# Mutations in a nanobody directed at a bacterial VOC family protein

The target is a bacterial VOC family protein.

Target sequence: MFSQSAGKSPQLPLGAFSVSLNVKDLQKSKEFYEKLGFSQMGGDLKQNYLIMKNGSTLIGIFKGYFEGNILTFNPGWDENAKEVNPFTDVRKIQKKLKADQIKLSTEADENTKGPAYIEFTDPDGNKILIDQHR

Starting nanobody, numbered sequentially along the chain: QVQLQESGGGLVQPGGSLRLSCAASGFTLSSYFMSWVRQAPGEGREWVSSIMTGFGTTWYADSVKGRFTIARDNVKNTLYLLMDSLKSDDTAVYYCAKQKPPLRAGDYDYWGQGTQVTVSS

Predicted starting complex, target first:
């Protein structure tokens, strides 16, 4: 009985992680997460989203952009949105996921380079976005 | 109400420089990821460069890195692409594009009409 790396899976770097939370009142949510030690790293109240950071932990709060919450990964970025090189291109990630029979709800065009994204869900319907900005 | 208008294209010799401008109206440019995208004759659109909201972190396609600079002027609500050391491969129509949400990179909801850049000897 042999599996590839029995008890070990190859690492698949997905980039900087954040949870993207759907919120009803951005200012109220901002104040809540500030009490938890987060501070604004990016975004803008006028644009209905903020990226908030506490140490290496990232939370995005968004009003009106999507339903539910999203597990978000940014290939090619670290937690400060600085370049990480080398990185695994989202199209390579897509190929791996398809080879493992994971259905994607949004596919990246494999004939392109640079920014692209893929979307899918886990077995419980939790949304995952792999969002490459470069 | 959202409009993007590119300008500054033209004919230039290899090794030359150009500055493209993109005047934005109907939204605050610094509140969105903004990109330059180009399209050469008979080809698909190719991403060139982007600038992030807020702090303005920038990224570049490998083909232009070190030669092109994306910048924005928040007072004039204008995006720029400064192009140096131009090559014939840079010949294309250049578009300014607004990313729809801060998520889903490359998903643009508004484009300008484009400005032609031609690099020839």
């Amino acid at each position: 009985m042999f599996s590839q790396s029995a008890g070990k899976s190859p690492q698949l770097p997905l980039g900087a992680f954040s949870v993207s939370l759907n919120v009803k009142d951005l200012q109220k949510s901002k104040e809540f997460y500030e009490k938890l030690g987060f501070s604004q790293m990016g975004g803008d109240l006028k644009q209905n989203y903020l990226i908030m950071k506490n140490g290496s932990t990232l939370i995005g709060i968004f009003k009106g952009y999507f339903e539910g919450n999203i597990l978000t990964f940014n290939p090619g970025w670290d937690e400060n949105a600085k370049e990480v090189n080398p990185f695994t291109d989202v199209r390579k990630i897509q190929k791996k996921l398809k080879a493992d029979q994971i259905k994607l709800s949004t596919e990246a065009d494999e004939n392109t380079k640079g920014p692209a994204y893929i979307e899918f869900t886990d077995p419980d319907g939790n949304k995952i976005l792999i969002d490459q900005h470069r | 109400q959202v409009q993007l208008q590119e300008s500054g294209g033209g004919l230039v010799q290899p090794g030359g420089s150009l500055r493209l401008s993109c005047a934005a109206s109907g939204f605050t440019l610094s509140s969105y990821f903004m990109s330059w995208v180009r399209q050469a004759p008979g080809e698909g659109r190719e991403w060139v460069s982007s600038i992030m909201t807020g702090f303005g972190t920038t990224w570049y396609a490998d083909s232009v890195k070190g030669r092109f600079t994306i910048a924005r002027d928040n007072v004039k609500n204008t995006l720029y692409l400064l192009m140096d050391s131009l090559k014939s491969d840079d010949t294309a129509v250049y578009y300014c594009a607004k990313q729809k949400p801060p998520l889903r990179a490359g998903d643009y909801d508004y484009w300008g009409q484009g400005t032609q850049v031609t690099v020839s000897s």

All structures here are computed models, and every effect on binding is a prediction rather than a measurement.

1. The first trial puts isoleucine in place of Arg104, in the nanobody's CDR3 loop. The arginine lies against the target's Tyr117, forms a salt bridge with its Glu119, and hydrogen-bonds through its own backbone to target Asp131. The mutation is predicted to weaken binding, so the starting sequence remains the working design. Isoleucine keeps the Tyr117 contact but loses both polar links. A side chain branched at the β-carbon may make it harder for the backbone to sit against Asp131.

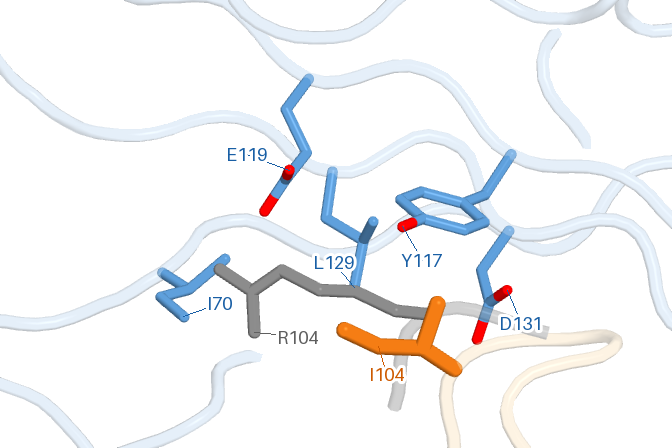
Isoleucine (orange) in place of Arg104 (gray), with target residues in blue, including Tyr117, Glu119 and Asp131. The close-ups each come from a single predicted structure, whose polar contacts are dashed; the text counts only contacts that most of the models share.

2. Lysine is tried in place of Leu103, a CDR3 residue nestled among the target's Phe62, Phe66 and Leu129. This is predicted to destabilize the complex, and leucine stays. The lysine loses those contacts and only grazes target Asp131. The likely reason is that a hydrophobic patch offers little to repay the cost of stripping water from a charged amine.

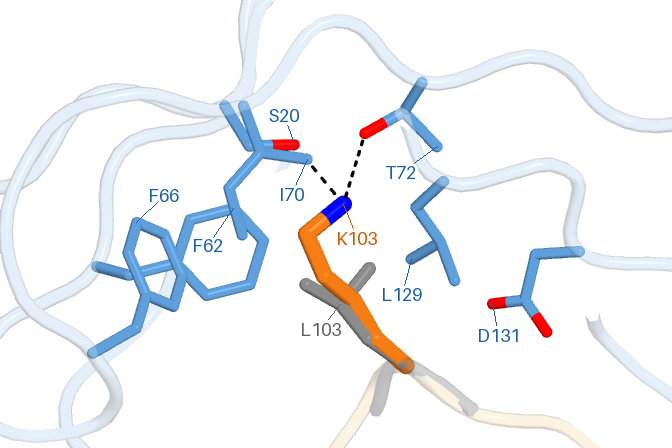
Lysine in place of Leu103, with target residues including Phe62, Phe66, Leu129 and Asp131.

3. This trial places tryptophan in place of Ala105 in CDR3. The alanine touches Pro115 and His133 of the target, and its backbone hydrogen-bonds to target Asp131. The mutation is predicted to weaken binding greatly and is dropped. The variant cannot be placed reliably on the target, so its contacts are unknown. Plausibly, the indole ring is too large for a spot where the loop runs so close to the surface.

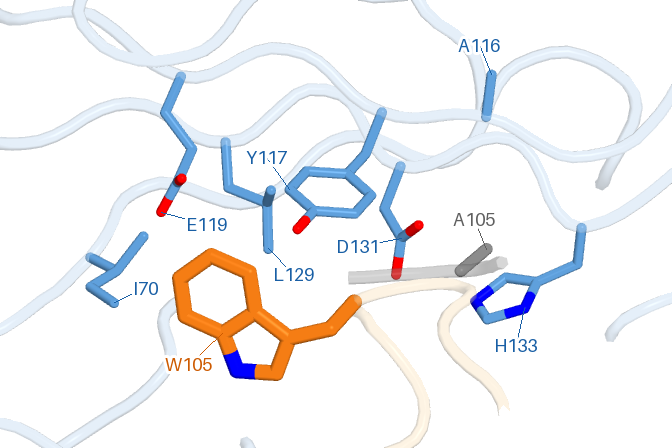
Tryptophan in place of Ala105, with target residues including Ala116, Tyr117, Asp131 and His133.

4. In CDR1, arginine goes in place of Tyr32, which rests against the target's Gln47. Predicted binding is about the same, and the working design keeps tyrosine. Arginine also rests against Gln47 and adds a hydrogen bond to it, while the nanobody's Ser31 and Phe55 pick up contacts with target Asp44 and Met41, respectively. The new bond may be worth little because it replaces bonds to water.

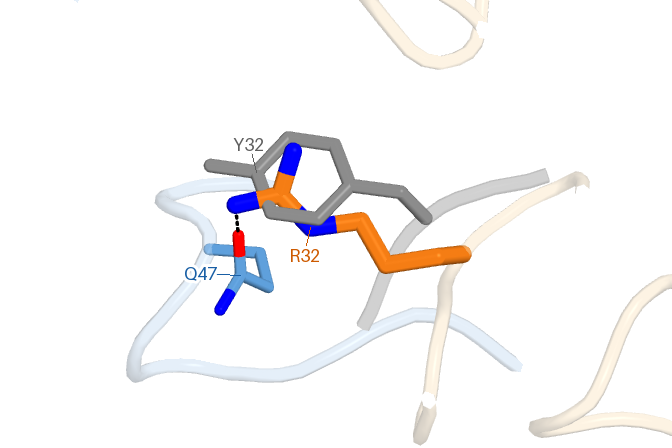
Arginine in place of Tyr32, with the target's Gln47.

5. The mutation here is proline in place of Asp107, a CDR3 residue in contact with target Tyr117. It is predicted to destabilize the complex severely, and aspartate is retained. No trustworthy model of the bound variant emerges, so contacts cannot explain the result. Proline restricts backbone rotation and lacks an amide hydrogen, either of which could distort the loop.

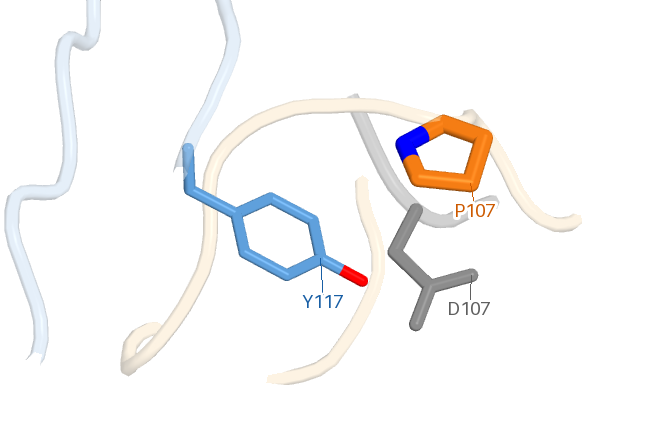
Proline in place of Asp107, with the target's Tyr117.

6. CDR2 receives asparagine in place of Thr57, which only brushes the target's Ala81. The mutation is predicted to strengthen binding and enters the working design. Asn57 forms a hydrogen bond to the backbone of Ala81. Its amide extends farther than threonine's hydroxyl, which probably lets it reach a main-chain group in this target loop.

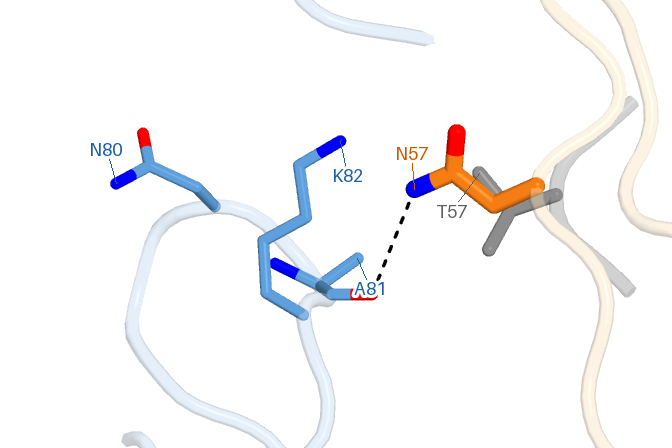
Asparagine in place of Thr57, with the target's Asn80, Ala81 and Lys82.

7. Valine is tested in place of the nanobody's Arg104, whose target partners are Tyr117, Glu119 and Asp131. The mutation is predicted to weaken binding sharply, so arginine stays. Valine loses the arginine's interactions and merely skims target Asp131 and His133. Elsewhere, the nanobody's Ser31, Pro102 and Leu103 part from target Gln47, Tyr49 and Phe62, respectively, although its Phe55 and Ala105 gain contacts with target Met41 and Ala116. Like isoleucine, valine is β-branched and loses the backbone bond to Asp131, and here the disturbance seems to spread across the interface.

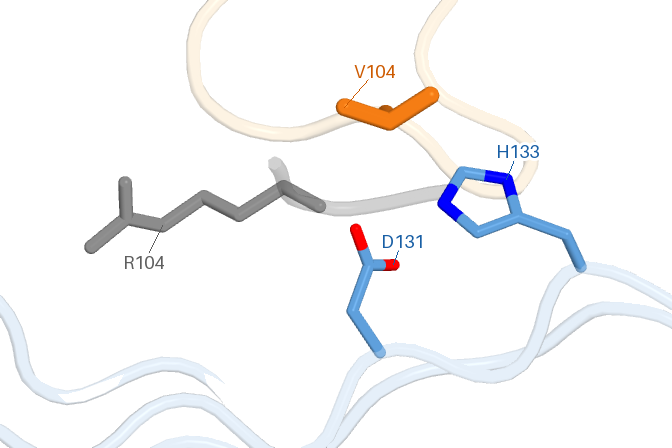
Valine in place of Arg104, with the previous nanobody laid onto the new pose and the target's Asp131 and His133 drawn.

8. The next mutation is leucine in place of Pro101, a CDR3 residue in glancing contact with target Tyr65. It is predicted to stabilize the complex and joins Asn57 in the working design. Leucine settles against Tyr65, and the nanobody's Arg104 fits more closely against target Glu119, though its Phe33 and Trp47 lose contact with target Trp77 and Gly114, respectively. The gain probably comes from a nonpolar side chain that projects far enough to cover the tyrosine ring.

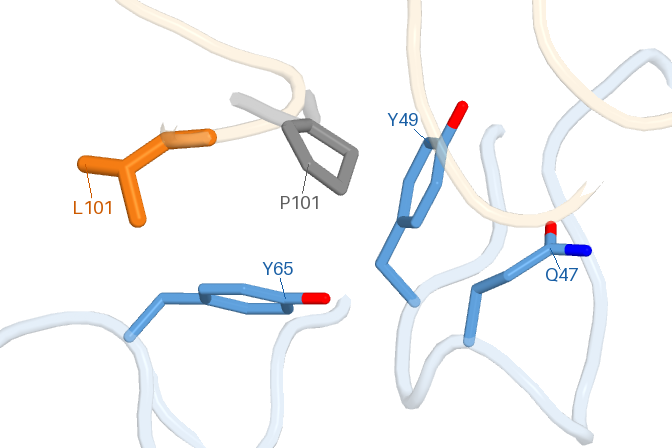
Leucine in place of Pro101, with the target's Gln47, Tyr49 and Tyr65.

9. Arginine is introduced in place of the nanobody's Ala105, which now touches target His133 and bonds through its backbone to target Asp131. This is predicted to destabilize the complex greatly, and alanine is kept. Arginine preserves the Asp131 bond, lies along the target's Asp131, Gln132 and His133, and adds hydrogen bonds to His133 and, backbone to backbone, to target Ala116. The nanobody's Trp47 regains target Gly114, while its Thr53 loses a hydrogen bond to target Tyr49. These contacts do not explain so large a setback. Taken with the tryptophan result, it suggests that position 105 tolerates bulk poorly.

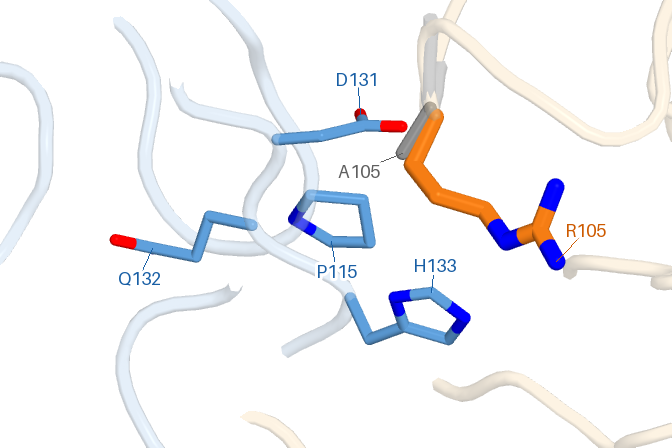
Arginine in place of Ala105, with the target's Pro115, Asp131, Gln132 and His133.

10. Alanine goes in place of Ser31, a CDR1 residue that sits against target Gln47 in the working design. The predicted stability of the complex hardly changes, and serine remains. Alanine makes the same contact, while the nanobody's Asp107 slips away from target Tyr117. The serine hydroxyl appears to contribute little.

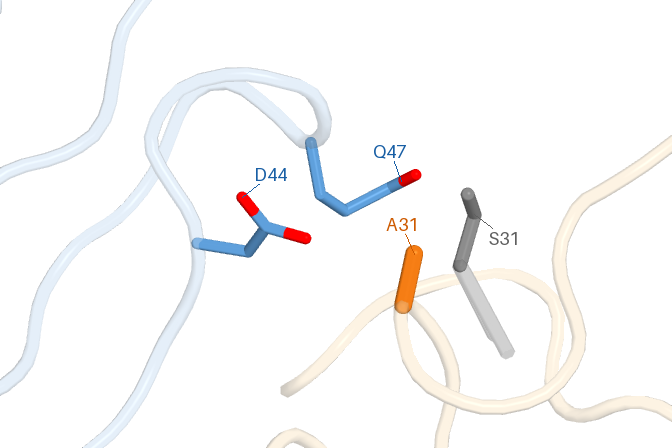
Alanine in place of Ser31, with the target's Asp44 and Gln47.

11. This trial puts phenylalanine in place of Gly106, a CDR3 residue that just reaches the target's Pro115. The mutation is predicted to weaken binding and is set aside. The ring does lie against Pro115, and the nanobody gains interactions with target Gln47, Trp77 and Ala81. However, its Thr53, Pro102 and Asp107 lose their respective links to target Tyr49, Tyr65 and Tyr117. Glycine's small size or backbone freedom may help the surrounding loop to seat itself.

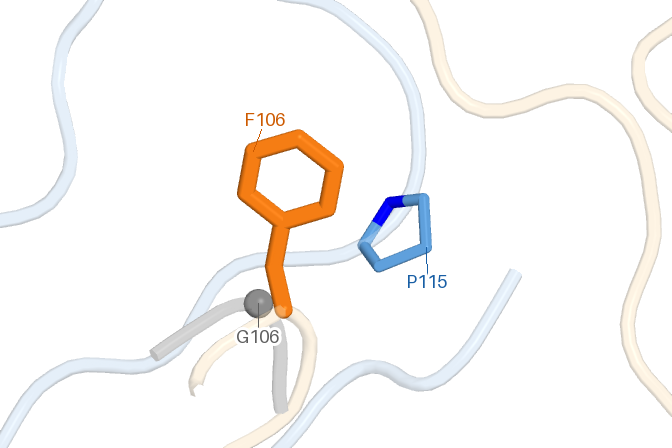
Phenylalanine in place of Gly106, with the target's Pro115.

12. Valine is tried in place of the nanobody's Leu101, which leans on target Tyr65. Binding is predicted to stay much as it is, so leucine is carried forward. Valine maintains the Tyr65 contact, suggesting that this site accepts aliphatic side chains of more than one shape.

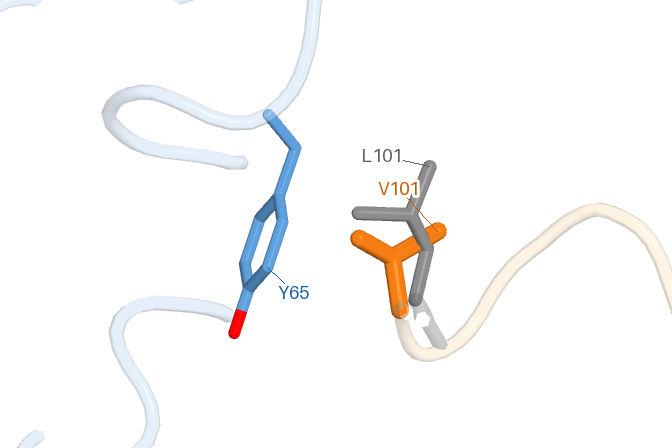
Valine in place of Leu101, with the target's Tyr65.

13. CDR1 receives proline in place of Phe33, whose ring at this stage touches target His133. The mutation is predicted to leave the complex about as stable as before and is not adopted. Proline makes no consistent contact with the target. The nanobody's Met52 now meets His133, and its Pro102 loses target Phe62. Either the phenyl ring contributes little or the methionine makes up for it.

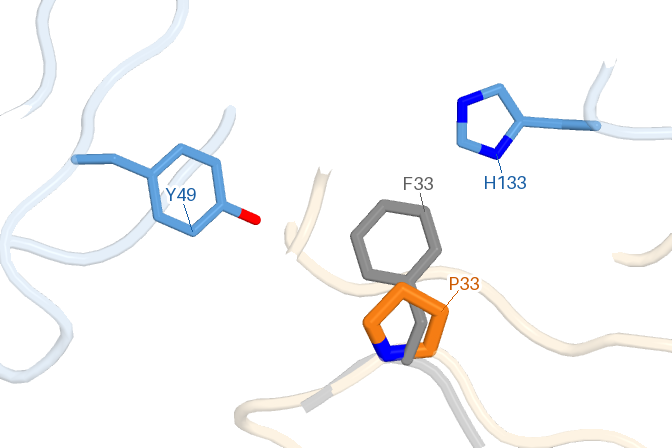
Proline in place of Phe33, with the target's Tyr49 and His133.

14. In CDR2, proline goes in place of Thr53, which contacts the target's Gln47 and hydrogen-bonds to its Tyr49. This is predicted to strengthen binding, and the working design now carries Pro53 along with Asn57 and Leu101. Proline itself only grazes Tyr49. Elsewhere, the nanobody's Tyr32 gains a hydrogen bond to Gln47, its Phe33 and Trp47 recover target Trp77 and Gly114, and its Asp107 loses target Tyr117. The benefit is therefore probably indirect, perhaps from a stiffer CDR2 that positions nearby residues more favorably.

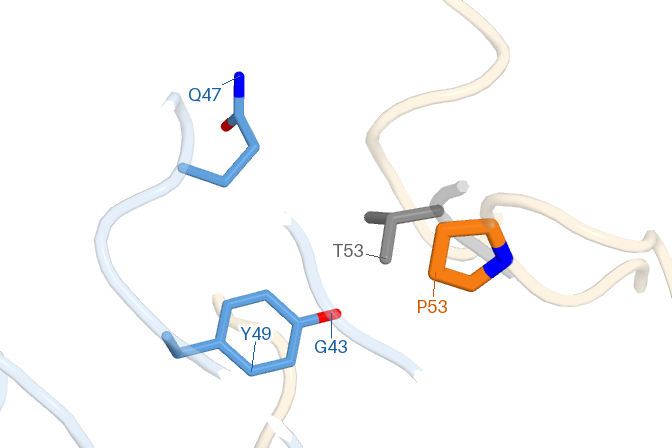
Proline in place of Thr53, with the target's Gly43, Gln47 and Tyr49.

15. Asparagine is tested in place of the nanobody's Arg104. The arginine lies against target Tyr117 and Glu119, with a salt bridge to the latter and a backbone bond to target Asp131. Little change in binding is predicted, and arginine remains. Asparagine gives up Glu119 but keeps both the Tyr117 contact and the Asp131 bond, while the nanobody's Asp107 returns to Tyr117 and hydrogen-bonds to it. The salt bridge thus looks dispensable, though Asp107 may partly compensate. The backbone bond, which isoleucine and valine both lose in earlier working designs, seems to matter more.

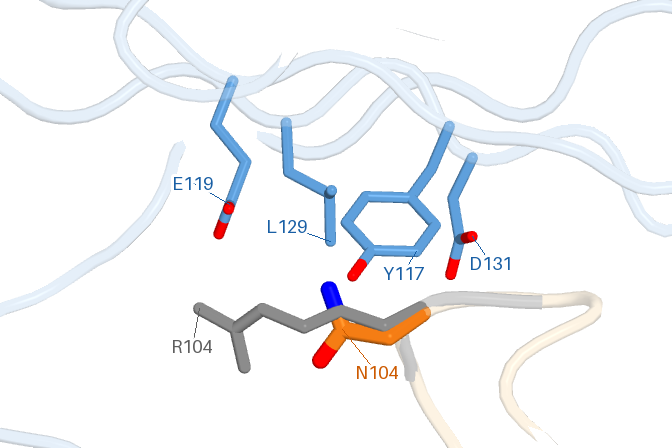
Asparagine in place of Arg104, with the target's Tyr117, Glu119, Leu129 and Asp131.

16. Glutamate is introduced in place of the nanobody's Phe33, which now touches both Trp77 and His133 of the target. The predicted effect is roughly neutral, and phenylalanine is kept. Glutamate trades those ring contacts for a hydrogen bond to His133. The nanobody's Met52 exchanges target Ala81 for His133, and its Asp107 touches and hydrogen-bonds to target Tyr117. As with proline at this position, small adjustments elsewhere may offset the missing ring.

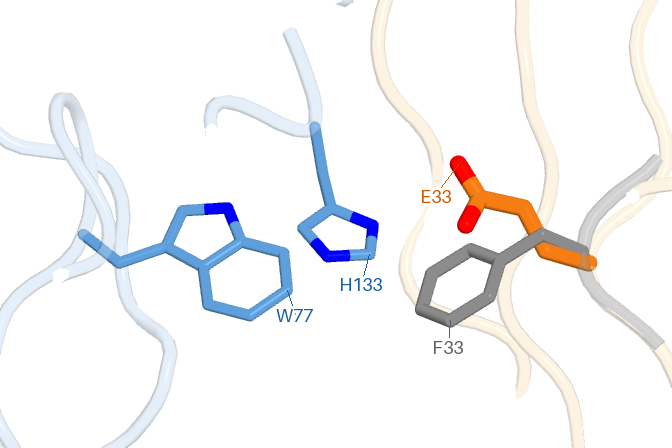
Glutamate in place of Phe33, with the target's Trp77 and His133.

The best design of the series has proline in place of Thr53, asparagine in place of Thr57 and leucine in place of Pro101. Together these mutations are predicted to strengthen binding greatly over the starting nanobody, and the interface is modeled with confidence.

Final sequence: QVQLQESGGGLVQPGGSLRLSCAASGFTLSSYFMSWVRQAPGEGREWVSSIMPGFGNTWYADSVKGRFTIARDNVKNTLYLLMDSLKSDDTAVYYCAKQKLPLRAGDYDYWGQGTQVTVSS

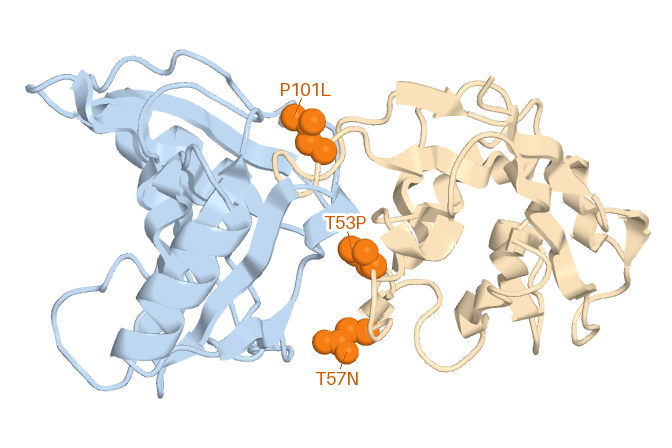
The whole final complex, with the target in pale blue, the nanobody in pale orange and the side chains that differ from the start as orange spheres.

Against this target, the predictions favor a closely fitted CDR3 with a nonpolar stretch at positions 101 to 103. Leucine or valine at 101 covers target Tyr65, the nanobody's Pro102 meets target Tyr49, Phe62 and Tyr65, and its Leu103 sits among target Phe62, Phe66 and Leu129. The next residues appear to work largely through their backbone, with positions 104 and 105 both bonding to target Asp131. The favored choices are arginine or asparagine at 104, alanine at 105 and glycine at 106.

In CDR2, the predictions favor proline at 53 and an asparagine at 57 that reaches the backbone of target Ala81. The nanobody's Trp47, Met52 and Trp59 also lie against target loops, around Trp77, Pro115 and Arg134, although no trial tests their contribution. CDR1 positions 31 to 33 tolerate every mutation tried, without a clear gain.

The changes to avoid, by these predictions, all lie in CDR3: lysine's charge at 103, β-branched side chains at 104, bulk at 105 or 106, and proline at 107. In this loop, added contacts do not appear to make up for a poor fit.